User: The target is a bacterial acylphosphatase.

Target sequence: MIARRVVVHGQVQGVFFRASCRRAAQEAGVAGWVRNRPDGTVEALFEGPHDGVRQMVEWAHHGPPHACVDRVDVTDEPPTGTSGFAVTG

Starting binder: MILSPDELLKLIENFEKTTVLSEKDRKIAKEHLRLIKKLKEKGADKNNEEYRDYHDDFRIFKRRVQ

The predicted pose of the binder on its target:
Amino acid sequence: MIARRVVVHGQVQGVFFRASCRRAAQEAGVAGWVRNRPDGTVEALFEGPHDGVRQMVEWAHHGPPHACVDRVDVTDEPPTGTSGFAVTG
Amino acid sequence: MILSPDELLKLIENFEKTTVLSEKDRKIAKEHLRLIKKLKEKGADKNNEEYRDYHDDFRIFKRRVQ
Repeated sequence: MIARRVVVHGQVQGVFFRASCRRAAQEAGVAGWVRNRPDGTVEALFEGPHDGVRQMVEWAHHGPPHACVDRVDVTDEPPTGTSGFAVTG
Repeated sequence: MILSPDELLKLIENFEKTTVLSEKDRKIAKEHLRLIKKLKEKGADKNNEEYRDYHDDFRIFKRRVQ
């Protein structure tokens, strides 16, 4: 079990990023959350098996079809044992 | 202020007709319309959490393109 936090830069809000992220996380068996930040970025936490979290970080570099992702900042986080994936903001 | 699904659909339709949008942004506007129609068909109202998330997404989209 690992956890990673991403901050996604670009044209990433108003393009269904959060809903798409939740769906991708559910398919990958990854827990955590996703939210819009006031600065225009999308922030997410991915927690789960190494391969699932790696898949989600890779997904975040592209996002949904209408997103334009410029950069993804990735930070390692201690896992907390969270289950489920939520849109929190 | 959160609009009802019917009110939001009318707003999106009017926005698409009256705003000069790039081809990419026109496709995004149409996708907003499709998704809100789908939620309305499932019985969502303005208190539905998923509806409120899509309402917020449209508000953000509209601000960027204006």

All structures here are computed rather than measured, as is each verdict on whether binding rises, falls or holds.

Would Arg64→Tyr make the binder better?

Advisor: Probably not; predicted binding is far worse. Arg64, in the binder's third helix, rests against the target's Gln11, which tyrosine only grazes. A rigid ring may be unable to follow the path of the long, flexible arginine.

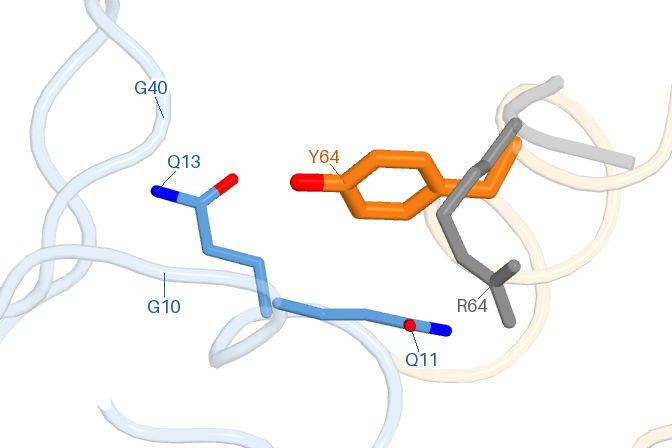
Arg64→Tyr near target Gln11 and Gln13, with the old side chain gray, the new one orange and target residues blue. In every panel, a dashed line is a polar contact in that particular model; some don't hold up in repeat predictions, and the text doesn't count them.

User: I'm tempted to drop Leu21→Phe from the panel. Would that mean missing a better binder?

Advisor: Yes, keep it; it is predicted to bind better and joins the parent sequence. Neither residue at this binder loop position keeps steady contact with the target, so the contacts don't explain the gain.

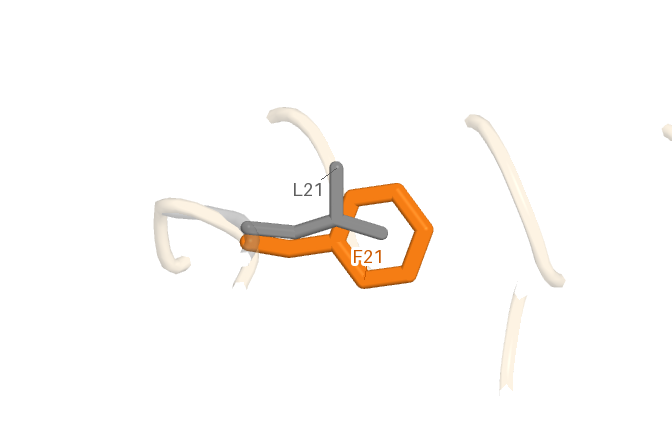
Leu21→Phe, with no target residue near enough to draw.

User: Is it true that Phe61→His would leave binding unaffected?

Advisor: No, binding is expected to drop. Either ring, on the third helix, only brushes target Gly14. The cause is unclear, though the more polar histidine might support the binder's own packing less well.

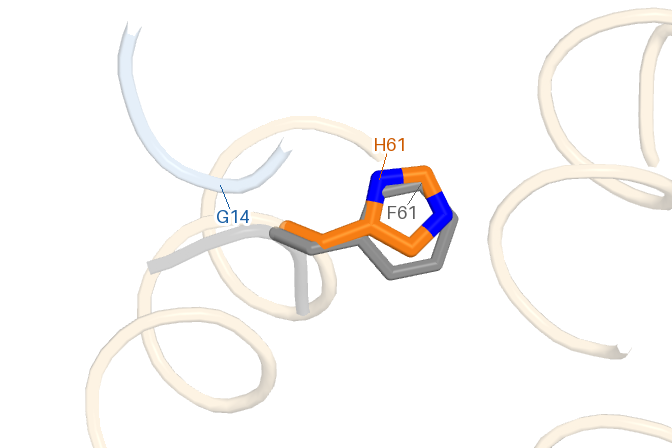
Phe61→His beside target Gly14.

User: Would Leu35→Phe improve the binder?

Advisor: Probably, yes; modelled binding improves, and Phe35 is carried forward. Both side chains lie against target Phe16 from the second helix, and binder Lys24 gains contact with target His66. A broader aromatic surface plausibly suits the Phe16 ring.

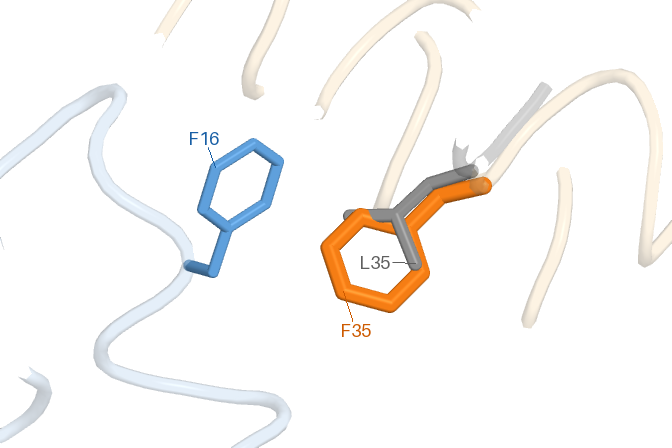
Leu35→Phe beside target Phe16.

User: If I skip Glu50→Ile, would I miss a better binder?

Advisor: No, drop it; predicted binding declines. Glu50, in the third helix, has no lasting target contact, and isoleucine scarcely reaches target Arg22. Losing a negative charge near that arginine may cost more than such a light touch returns.

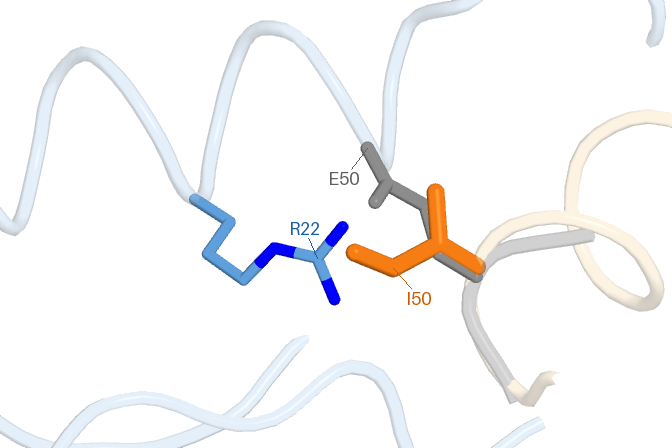
Glu50→Ile near target Arg22.

User: Would binding be unaffected by Asp56→Arg?

Advisor: No, it is predicted to fall sharply. Asp56, in the third helix, forms a salt bridge with target Arg18, whereas the variant cannot be placed reliably on the target. The likely reason is that repulsion between positive charges replaces an attraction.

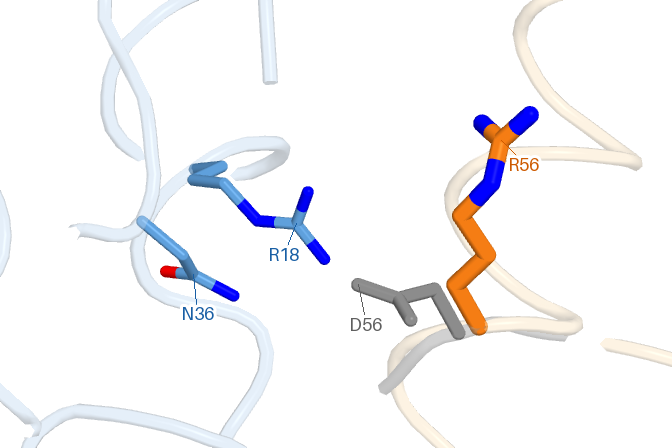
Asp56→Arg with target Arg18 and Asn36.

User: Would Tyr54→Leu make the binder better?

Advisor: Probably not; it looks worse in the prediction. From the third helix, Tyr54 spans target Phe16 and Ala19. Leucine keeps only Phe16, and binder His32 loses its hydrogen bond to the backbone of target Gly14. Leucine seems too small to cover this patch.

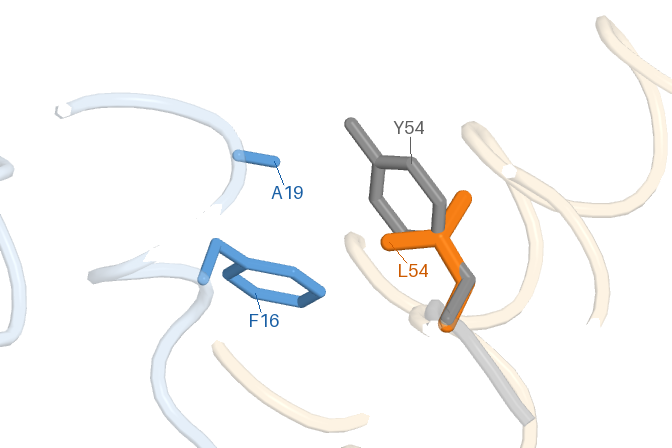
Tyr54→Leu with target Phe16 and Ala19.

User: I'm tempted to leave out Tyr54→Val. Would I lose an improvement?

Advisor: No, computed binding declines steeply. Like leucine, valine keeps target Phe16 but gives up Ala19 and the hydrogen bond from binder His32. Those shared losses don't explain the larger drop, but valine is shorter still and less favorable in a helix, which may contribute.

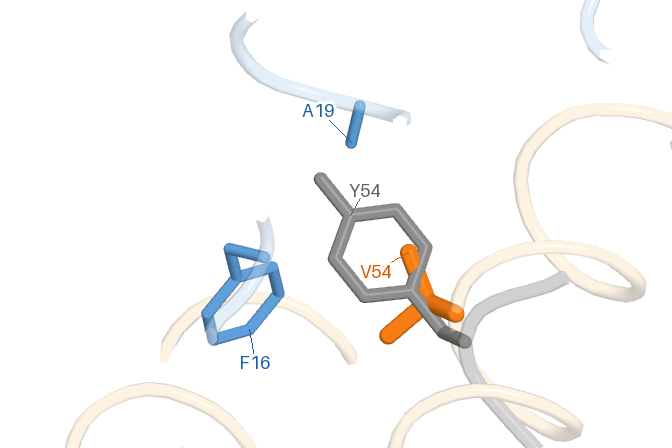
Tyr54→Val with target Phe16 and Ala19.

User: Is it true that Asp57→Glu would leave binding as it is?

Advisor: No, binding is predicted to drop. Asp57, in the third helix, hydrogen-bonds to the target backbone at Gly14 and Phe16 and forms a salt bridge with Arg18. Glutamate keeps these, adding a backbone bond to Val15 and packing against Phe16, but binder His32 loses its bond to Gly14. The extra length may nudge the binder out of position despite the added contacts.

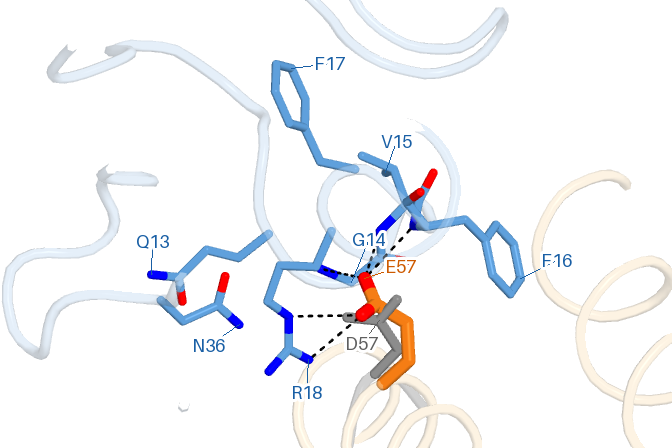
Asp57→Glu with target Gly14, Val15, Phe16 and Arg18.

User: Would Glu31→Ile give a better binder?

Advisor: Probably not; the prediction is much worse. Both residues sit against target Phe16 from the second helix, so the contacts leave this unexplained. Glutamate's charge or flexible shape may matter even beside a hydrophobic ring.

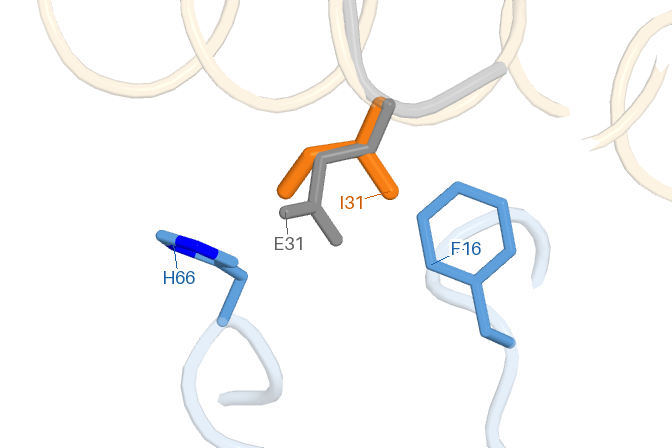
Glu31→Ile near target Phe16 and His66.

User: Would dropping Asp57→Gln mean missing a better binder?

Advisor: No, expected binding is far weaker. Aspartate engages the target's loop backbone and Arg18, but with glutamine no dependable bound arrangement emerges. Glutamine is about the size of glutamate, which did less harm, suggesting that the negative charge matters.

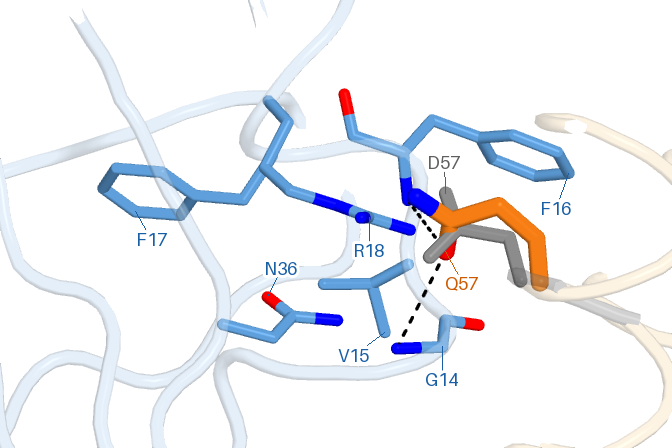
Asp57→Gln with target Gly14, Phe16 and Arg18.

User: Is it true that Asp53→Leu would make no difference?

Advisor: No, predicted binding rises, and Leu53 enters the parent sequence alongside Phe21 and Phe35. In the third helix, Asp53 touches target Val87 and hydrogen-bonds through its own backbone to Arg18. Leucine lacks that bond but nestles against Arg18, Ala19 and Val87, while binder Lys24 loses its packing and hydrogen bond with target His66. The added nonpolar contact appears to outweigh these losses.

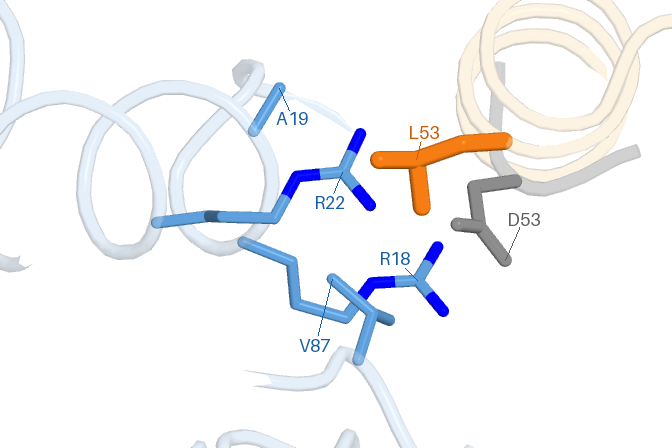
Asp53→Leu with target Arg18, Ala19 and Val87.

User: Would Asp57→Ser improve on that parent sequence?

Advisor: Probably not; modelled binding is far worse. Serine merely skims target Gly14, Val15, Phe16 and Arg18, without aspartate's salt bridge or hydrogen bond to the backbone. Binder His32 and Phe61 also lose their interactions with Gly14. Binder Lys24 regains target His66 and Ile28 picks up Phe16, apparently too little to offset a short, neutral residue here.

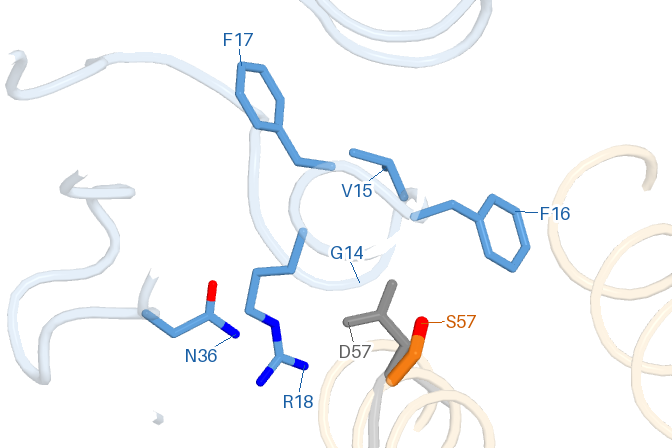
Asp57→Ser with target Gly14, Val15, Phe16 and Arg18.

User: I'm tempted to skip the Asp57→Leu trial. Would I miss a better binder?

Advisor: No, binding is predicted to decline severely, and the variant's placement on the target is uncertain. Leucine resembles aspartate in shape, but its side chain can neither hydrogen-bond to the backbone of target Phe16 nor pair with Arg18, which probably explains the loss.

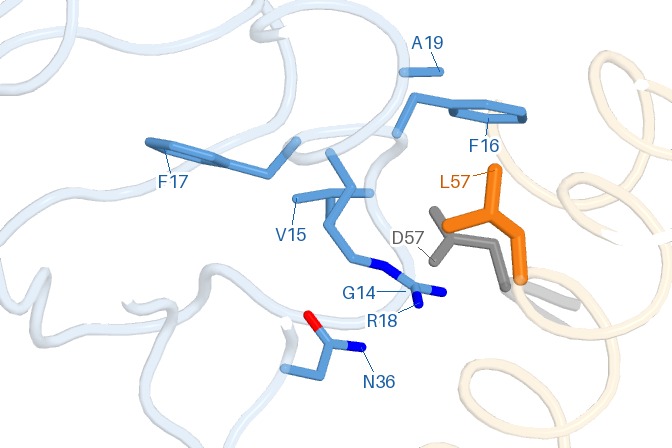
Asp57→Leu with target Gly14, Phe16 and Arg18.

User: Would Leu53→Tyr leave binding unaffected?

Advisor: No, computed binding drops. Tyrosine retains leucine's contacts with target Arg18, Ala19 and Val87 and adds a hydrogen bond to the Ala19 backbone, while binder Asp57 gains one to the backbone of target Gly14. These gains don't account for a decline; perhaps the bulkier ring fits less comfortably.

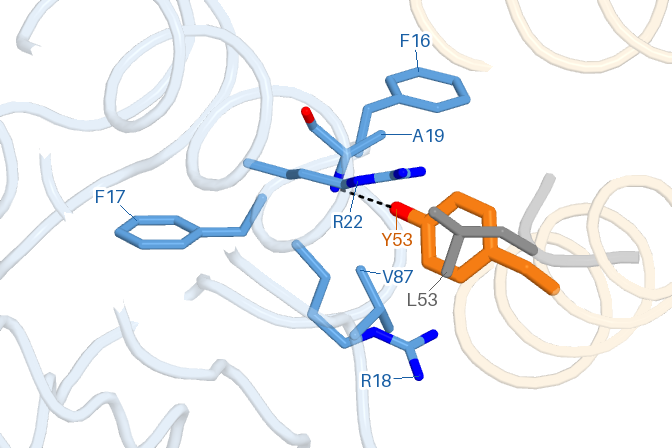
Leu53→Tyr with target Arg18, Ala19 and Val87.

User: Would Phe35→Met make the binder better?

Advisor: Probably not; predicted binding is about the same, so the parent sequence keeps Phe35. Phenylalanine leans on target Phe16, whereas methionine makes only glancing contact. That tolerance suggests an aromatic pairing is not essential here.

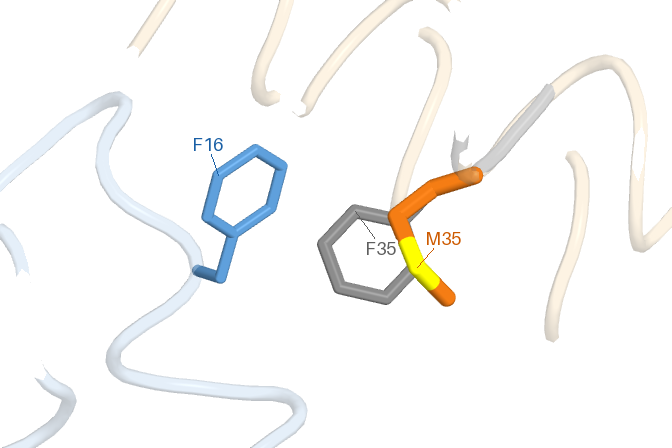
Phe35→Met beside target Phe16.

User: If I drop Asp57→Tyr from the panel, would I miss an improvement?

Advisor: No, expected binding falls heavily, and no trustworthy bound structure results. A large neutral ring probably cannot fit where aspartate meets target Gly14 and Phe16, and it offers no salt bridge to Arg18.

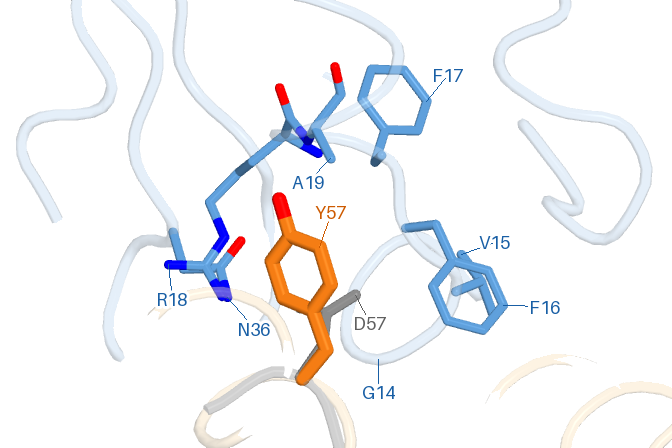
Asp57→Tyr laid onto the parent sequence's pose, with target Gly14, Phe16 and Arg18.

User: Which design is best overall?

Advisor: The one combining Leu21→Phe, Leu35→Phe and Asp53→Leu. It is predicted to bind far better than the start, with a confidently modelled interface.

Final binder: MILSPDELLKLIENFEKTTVFSEKDRKIAKEHLRFIKKLKEKGADKNNEEYRLYHDDFRIFKRRVQ

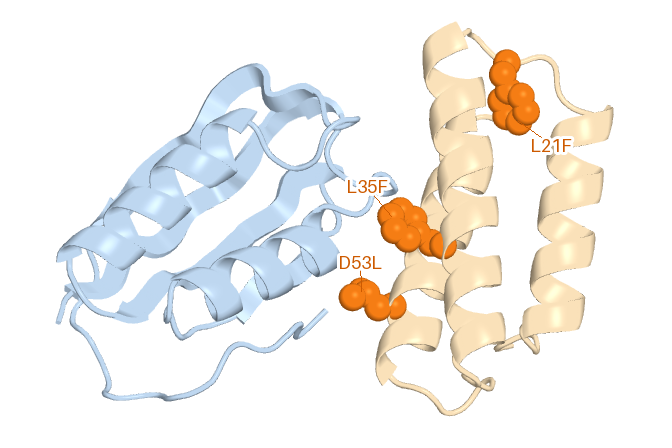
The whole final complex, with the target pale blue, the binder pale orange and side chains that differ from the start as orange spheres.

User: What does this target want from a binder?

Advisor: The predictions favor aspartates at binder positions 56 and 57, both paired with target Arg18. Position 57 also meets the target's loop backbone and seems to need both short length and negative charge: glutamate is worse, and every neutral replacement tried is far worse.

Around them, the predictions favor Leu53 against target Arg18, Ala19 and Val87, and the large Tyr54 ring across Phe16 and Ala19. Binder Glu31, His32 and Phe35 also surround Phe16, with methionine tolerated at 35, and His32 bonds to the Gly14 backbone. Binder Phe61 meets Gly14, and the long Arg64 reaches Gln11. The binder's Ile28 and Ile60 add nonpolar contacts but were not varied, while Phe21 helps without steady target contact.

The predictions argue against reversing the charge at binder position 56, shrinking Tyr54, putting isoleucine at 31 or 50, histidine at 61, or tyrosine at 53 or 64. They also caution against choosing a side chain just because it adds contacts.